# Minibinder variants against a Pentapetalae phospholipase/carboxylesterase/thioesterase domain-containing protein

Target sequence: FDVTEISEDSQEDLEGLDALALHIANLLSTEPADVKLGIGGFSMGAVVGLYSASCFAVGKYANGNFYTINLRAIVGLSGWLPGARSLRNKMGGSNDAARRAASLPIFLRHGKSDEVVAYRFGEKFAQALTSAGFRNLTFKNFDGLGHYTIPMETASYYC

Starting binder: EEEEADSEDDDDVVVFRDEDGRMIRVPRDSALSLQEEMYRETVRERDPDAELRFLSALSFGDGSIIAFRLE

Folding the sequences together gives this model.
Amino acid sequence: FDVTEISEDSQEDLEGLDALALHIANLLSTEPADVKLGIGGFSMGAVVGLYSASCFAVGKYANGNFYTINLRAIVGLSGWLPGARSLRNKMGGSNDAARRAASLPIFLRHGKSDEVVAYRFGEKFAQALTSAGFRNLTFKNFDGLGHYTIPMETASYYC
Amino acid sequence: EEEEADSEDDDDVVVFRDEDGRMIRVPRDSALSLQEEMYRETVRERDPDAELRFLSALSFGDGSIIAFRLE
Repeated sequence: FDVTEISEDSQEDLEGLDALALHIANLLSTEPADVKLGIGGFSMGAVVGLYSASCFAVGKYANGNFYTINLRAIVGLSGWLPGARSLRNKMGGSNDAARRAASLPIFLRHGKSDEVVAYRFGEKFAQALTSAGFRNLTFKNFDGLGHYTIPMETASYYC
Repeated sequence: EEEEADSEDDDDVVVFRDEDGRMIRVPRDSALSLQEEMYRETVRERDPDAELRFLSALSFGDGSIIAFRLE
């Protein structure tokens, strides 16, 4: 997976995204079937996490292979989603895809001063996900913070 | 007045900025722990009783991804 530019209409390497999403799915596949599984991603890792969420809802990778992990939570920090504009079309009006999308909690965080992944892109991708059917999505911003977001507990370790 | 913090092995260190804009240089293993805490805090804003058990992590470029159990 190689990202050279972030944009609303980015045509990223779908083969690379499938490969990374599959890699994470394989890591999750070793867990017992009855445990709730999630993905937390930062920057390009958030891209893979959000892409995995889209595969979960659609039911398949871009290459057509079935997506088999029952995702129960996605956290994305300072992320984006290549091909977000086409996601509604990929859902295809499927009742199953809509149900899976609505069922998946997605938690997105983005600093308003981010100079690596501009905040307006994070906001637009959150809106694209919501409009595609991911209605259990929370988007939060942080005034004055950049690409790295430090939680309160973490700040106490270093302050 | 401050020197740039990148004079050492960049693969072993990740740079963050705190809320005051100060640069914080953290060993890469500690950087993953910081991200784990951010994920835990994020989920707990909606589900205060959530327990996250972090599993495998993968780092690439300036990003990372961590698989976890939600208990």

All structures and binding effects here are predictions rather than measurements, and may be mistaken.

1. With Val26→Gln/Gln35→Leu/Tyr39→Phe/Phe68→Leu, the modelled interface deteriorates, and the starting design stays the best design so far. The binder's helix residue Tyr39 had hydrogen-bonded to the backbone of target Gly41 and Phe42, which Phe cannot do without a hydroxyl. On the binder's last strand, Leu68 keeps the backbone bond to target Gly38 but loses the ring's contacts with Gly38, Ile39 and Ala73. The binder settles differently, and these losses probably outweigh Leu35's new hydrophobic contacts.

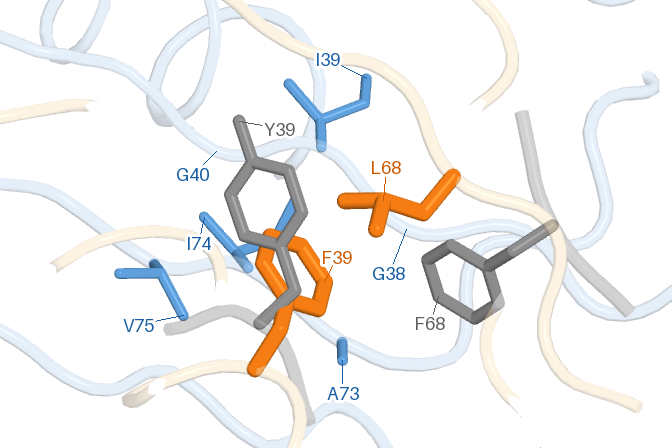
Tyr39→Phe and Phe68→Leu near target Gly38, Ile39, Gly40, Ala73 and Val75, with the old binder overlaid on the new pose, old side chains in gray, new ones in orange and target residues in blue. Only one of the repeated predictions is pictured each time, with dashes for its possible hydrogen bonds; the text follows the consensus of the predictions, so the two can differ.

2. Glu37→Lys/Glu41→Arg/Ser64→Lys is expected to hurt. On the binder's helix, Lys37 reaches target Tyr157, and Arg41 turns a repulsion from target Glu153 into a salt bridge, but now sits near the positive target Arg109. Lys64 keeps its backbone bond to target Phe42. The new repulsion may offset the gains, though the contacts do not clearly explain the result.

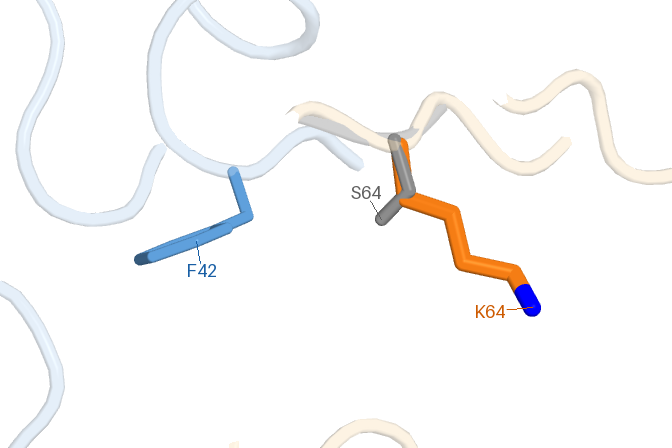
Ser64→Lys beside target Phe42.

3. Leu34→Arg/Met38→Glu/Val43→Ile/Phe60→Tyr leaves the modelled interaction about as strong as before and is not kept. The binder's Glu38 gains a salt bridge to target Arg109 and a hydrogen bond to Thr149, while Ile43 adds contact with target Val75. On the binder's third strand, Tyr60 meets target Leu20 and Met44 but lacks Phe's contacts with Gly45 and Val48. Gains and losses seem to cancel.

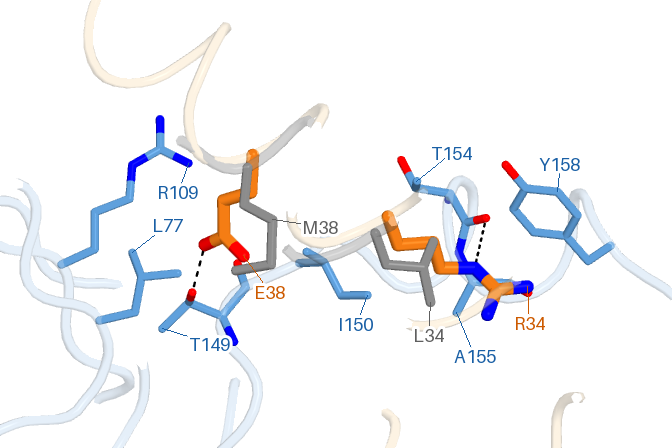
Met38→Glu and Leu34→Arg with target Leu77, Arg109, Thr149, Ile150, Thr154 and Tyr158.

4. The modelled interface deteriorates sharply with Met38→Leu/Gly63→Val/Phe68→Leu/Arg69→Tyr. The binder can no longer be placed reliably, so only the old contacts offer clues. The swaps remove the Phe68 ring and Arg69's salt bridge to target Glu31. Val63 also adds bulk where glycine skimmed target residues Phe42 to Gly45, possibly crowding the strand.

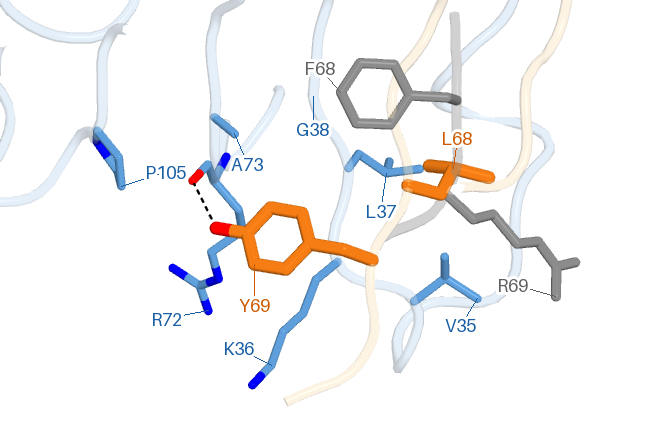
Phe68→Leu and Arg69→Tyr near target Val35, Lys36, Leu37, Gly38 and Ala73.

5. Phe60→Leu/Ser64→Asn/Ile65→His/Ile66→Tyr is expected to hurt badly. No dependable binding arrangement emerges. The binder's Phe60 and Ile65 had together covered a hydrophobic patch that includes target Ile24, Met44, Gly45 and Val48. A smaller Leu and a polar His may suit it poorly, although the swaps at 64 and 66, whose backbones bond to the target, could also contribute.

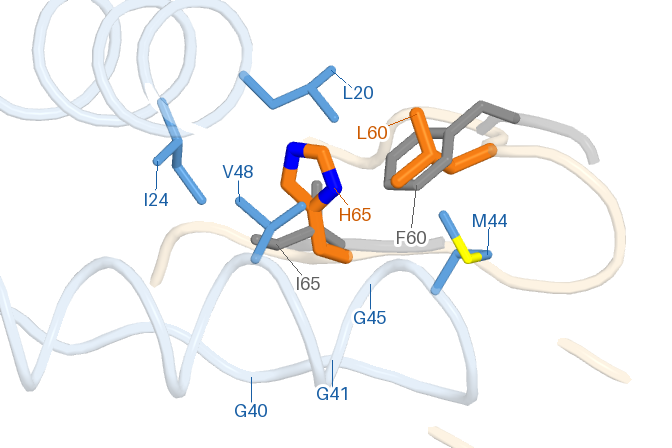
Ile65→His and Phe60→Leu near target Leu20, Ile24, Met44, Gly45 and Val48.

6. Gln35→Leu/Glu45→Tyr/Asp62→Glu/Ser64→Asp makes the modelled interaction much weaker. The binder's Tyr45 rests against target Thr138 and Lys140 but cannot replace Glu's salt bridges to Arg109 and Lys140. In a binder loop, Asp62 had hydrogen-bonded to target Ser43 and His147, whereas the longer Glu retains only a backbone bond with Ser43. Losing these polar anchors is a plausible cause.

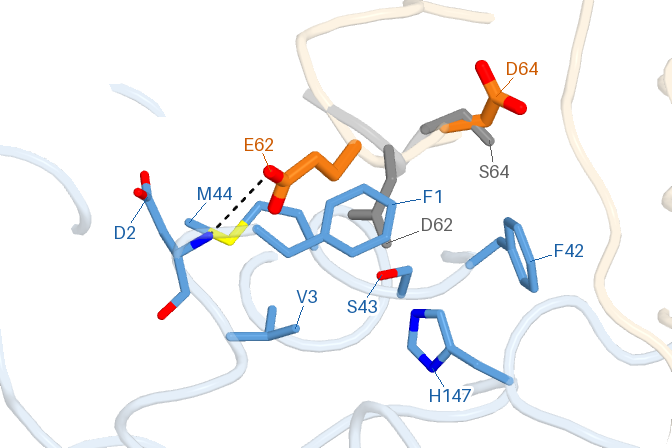
Asp62→Glu and Ser64→Asp near target Phe42, Ser43, Met44 and His147.

7. With Met38→Arg/Gly61→Pro/Ile65→Ala, the modelled interface improves, and all three swaps carry forward in the best design so far. The swapped residues actually touch less: Arg38 keeps only target Leu77, Ala65 keeps only target Gly45, and Pro61 has no lasting contact. However, the binder's Phe60 now reaches target Leu20, and Phe68 reaches target Gly40. Ala may let the strand settle closer and Pro may stiffen the loop, but neither effect is isolated.

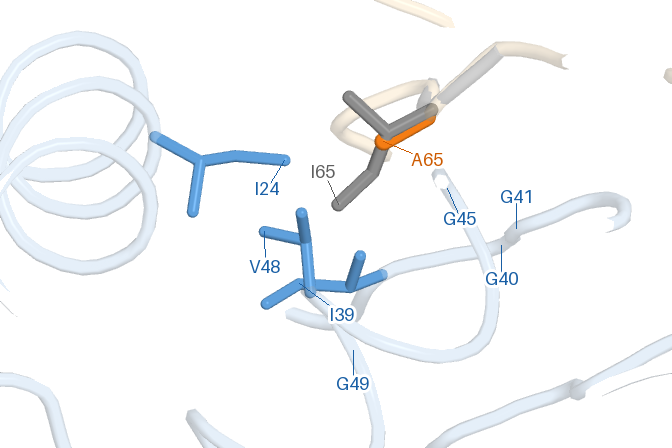
Ile65→Ala facing target Ile24, Ile39, Gly45 and Val48.

8. The modelled interaction gets weaker with Arg25→Tyr/Arg38→Phe/Ser64→Phe. The binder's residue 25 stays clear of the target, Phe38 meets target Ala73 instead of Leu77, and Phe64 adds side-chain contact with target Phe42. Meanwhile the binder's Tyr39 loses target Leu77 and Thr42 loses target Arg109, suggesting that the helix sits less well despite the added rings.

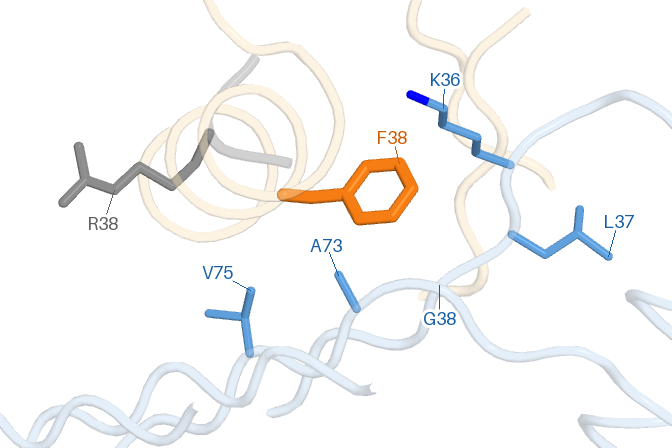
Arg38→Phe near target Lys36, Gly38, Ala73 and Val75, with the old binder overlaid on the new pose.

9. Asp18→Glu/Leu34→Arg/Gln35→Lys/Leu55→Met is expected to hurt. The binder's Met55 adds target Leu28 to its contact with Glu31, but residue 18 lets go of target Met152, and residue 34 of target Ile150 and Thr154. Binder Phe16 also leaves Ile150, and Arg38 comes near the like-charged target Arg109. These changes together may outweigh the small gain.

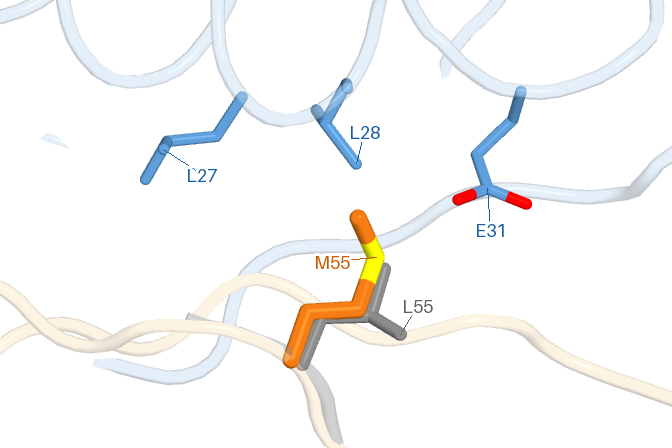
Leu55→Met beside target Leu27, Leu28 and Glu31.

10. Gln35→Trp/Phe60→Ser/Ala65→His/Phe68→Gln makes the modelled interface deteriorate severely. The binder's position becomes uncertain. Small or polar side chains replace both Phe60 and Phe68, which had covered the target's surface around Leu20 and Val48 and around Ile39 and Ala73, respectively. That probably strips away important hydrophobic contact, and the bulkier Trp35 and His65 may add crowding.

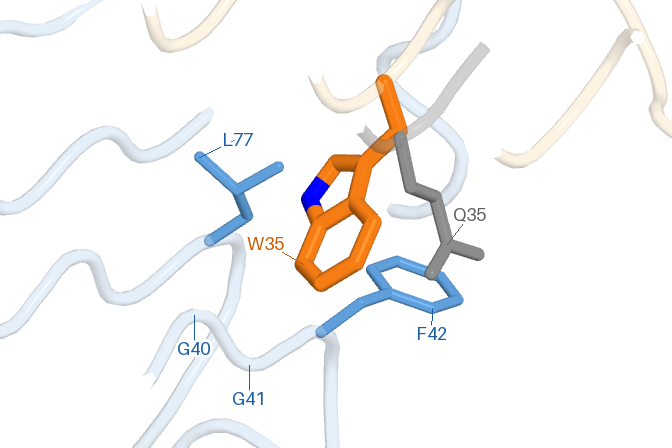
Gln35→Trp near target Gly40, Gly41, Phe42 and Leu77, with the variant overlaid on the earlier design's pose.

11. With Glu19→Val/Arg38→Thr/Val43→Leu/Phe68→Asn, the modelled interaction gets far weaker. The binder moves, and its loop residue Val19 finds target Phe142 and the stretch from Ile150 to Glu153. Asn68, however, loses all stable contact, including the backbone bond to target Gly38. The new loop contacts apparently cannot compensate for a loosened strand.

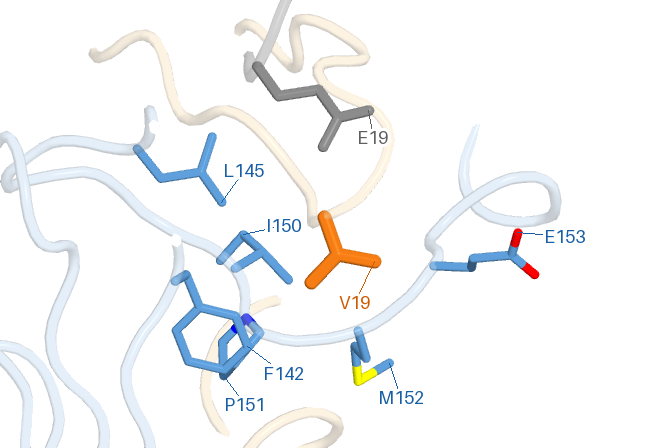
Glu19→Val near target Phe142, Ile150, Pro151, Met152 and Glu153, with the old binder overlaid on the new pose.

12. Glu19→Ile/Val43→Asn/Ala65→Ile is expected to hurt greatly. The prediction offers no trustworthy placement. Polar Asn43 is probably a poor partner for target Phe107, which the binder's Val had touched, while Glu19 had only grazed the target. Ile65 was accommodated in the starting design, so its return is not an obvious explanation by itself.

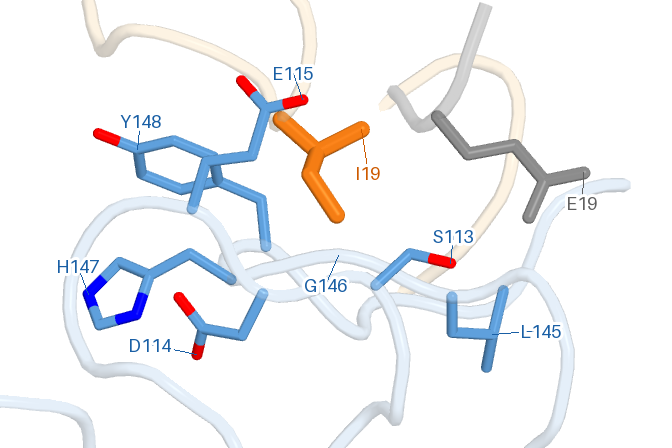
Glu19→Ile near target Leu145, Gly146, His147 and Tyr148, with the variant overlaid on the earlier design's pose.

13. Glu19→Gln/Val26→Pro/Leu34→Met makes little difference to the modelled interface and is not carried forward. The binder repositions: Gln19 is away from the target, Pro26 brushes target Tyr148 where Val had met Tyr158, and Met34 keeps target Ile150 but not Thr154. These contacts seem to be peripheral.

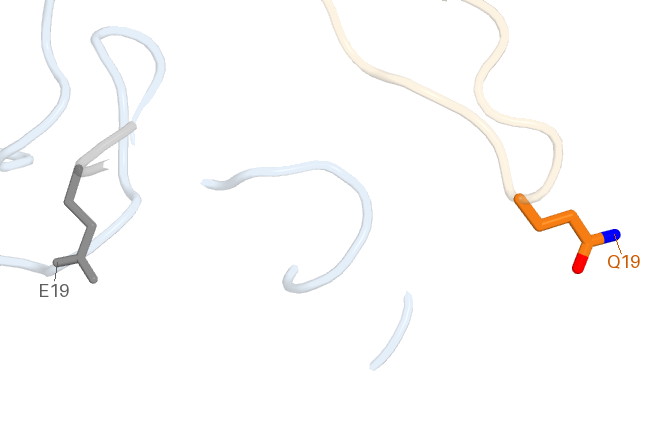
Glu19→Gln, with the old binder overlaid on the new pose and no target residue near enough to be drawn.

14. The modelled interaction gets stronger with Leu34→Arg/Glu36→Leu/Asp47→Phe/Ala67→Leu, and this variant becomes the best design so far. On the binder's last strand, Ala67 had touched only target Leu28, whereas Leu also reaches Ile24, Leu27 and Ile39. In the loop after the binder's helix, Phe47 meets target Pro105 and Phe107, where Asp had no lasting contact. The binder shifts, Arg34 just grazes target Tyr157, and Leu36 stays clear. The added hydrophobic contact at 47 and 67 is the likeliest source of the gain, though neither is tested alone.

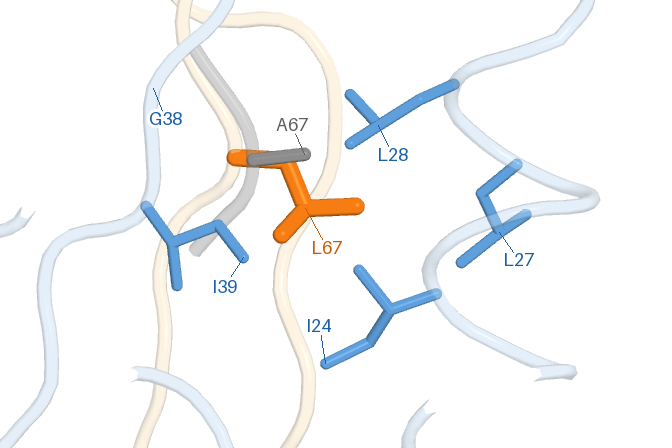
Ala67→Leu among target Ile24, Leu27, Leu28, Gly38 and Ile39.

15. With Glu19→Arg/Arg38→Gln/Ile66→Tyr/Leu70→Lys, the modelled interface deteriorates markedly. Yet the binder's Arg19 gains a salt bridge to target Glu31, Gln38 hydrogen-bonds to the backbone of target Ile150 and Pro151, and residues 66 and 70 keep their backbone bonds. Binder Val43 loses target Phe107, and Lys70 puts a positive side chain beside target Lys36, but the contacts do not account for so large a drop.

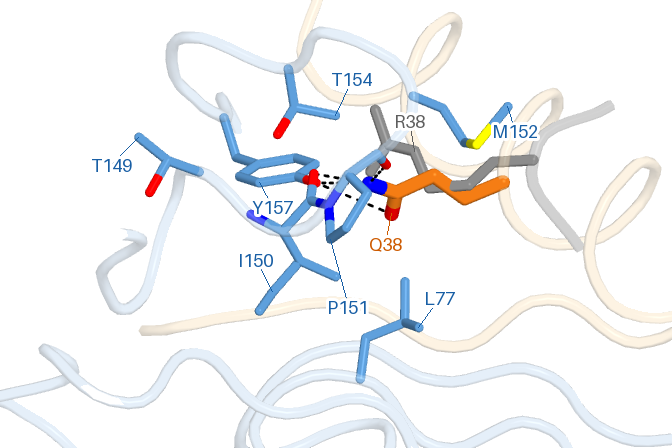
Arg38→Gln near target Leu77, Ile150, Pro151 and Met152.

16. Phe16→Tyr/Glu19→Arg/Arg25→Phe/Leu67→Phe is expected to have little effect, and the best design so far stands. The binder's residues 16, 19 and 25 have no persistent target contact before or after. Phe67 keeps target Ile24, Leu28 and Ile39 and trades Leu27 for Val48, suggesting that this hydrophobic site accepts either side chain.

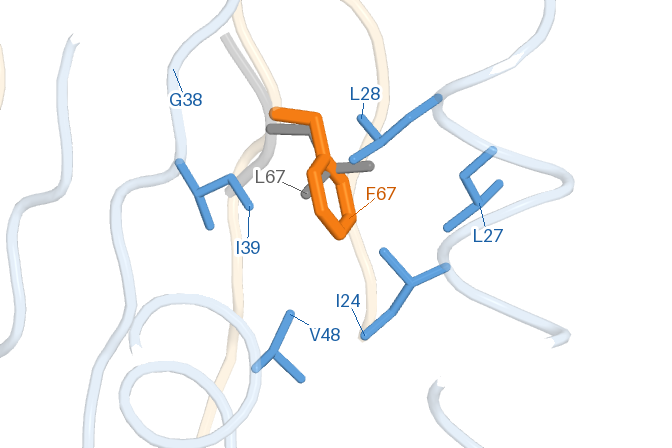
Leu67→Phe among target Ile24, Leu27, Leu28, Ile39 and Val48.

17. Tyr39→Val/Ser64→His/Ile66→Val weakens the modelled interaction. The binder's His64 and Val66 keep their backbone bonds to target Phe42 and Gly40. The short Val39 still touches target Gly40 and Val75, but loses Leu77 and Gly41, including the hydrogen bond to the latter's backbone. As in variant 1, this suggests that Tyr's reach and hydroxyl are useful.

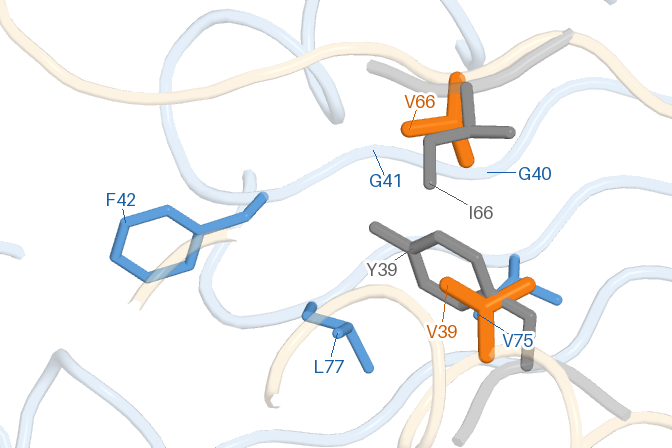
Tyr39→Val and Ile66→Val near target Gly40, Gly41, Phe42, Val75 and Leu77.

The best design overall is variant 14, which carries Leu34→Arg/Glu36→Leu/Met38→Arg/Asp47→Phe/Gly61→Pro/Ile65→Ala/Ala67→Leu. Its modelled interface is far better than that of the starting design and is predicted with confidence.

Final binder: EEEEADSEDDDDVVVFRDEDGRMIRVPRDSALSRQLERYRETVRERFPDAELRFLSALSFPDGSAILFRLE

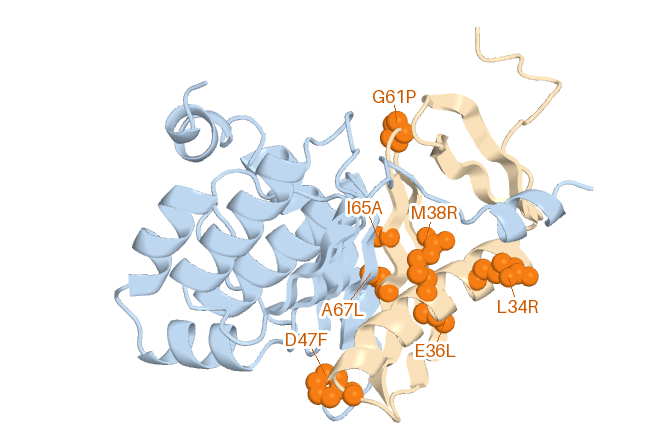
The whole final complex, with the target in pale blue, the binder in pale orange and side chains that differ from the start as orange spheres.

Against this target, the predictions favor a binder strand whose residues 64, 66, 68 and 70 pair through their backbones with target Phe42, Gly40, Gly38 and Lys36. Around that strand they favor large hydrophobic side chains: Phe60 against target Leu20, Met44 and Val48, Leu or Phe at 67 against target Ile24, Leu28 and Ile39, and Phe68 against target Ile39 and Ala73. A small Ala fits at 65. From the binder's helix and the following loop, they favor Tyr39 bonding to the backbone of target Gly41, with Thr42, Val43, Arg46 and Phe47 gathered around target Phe107. The favored polar anchors are binder Glu45 with target Arg109 and Lys140, Asp62 with target Ser43, and Arg69 with target Glu31.

The predictions argue against small or polar replacements for binder Phe60 and Phe68, His at 65, and the loss of Tyr39 or the polar anchors. Every variant that replaces Gln35, Ser64 or Ile66 also fares worse, for less clear reasons. Because the swaps always come in groups, each of these preferences is an inference, and extra contacts alone do not guarantee stronger predicted binding.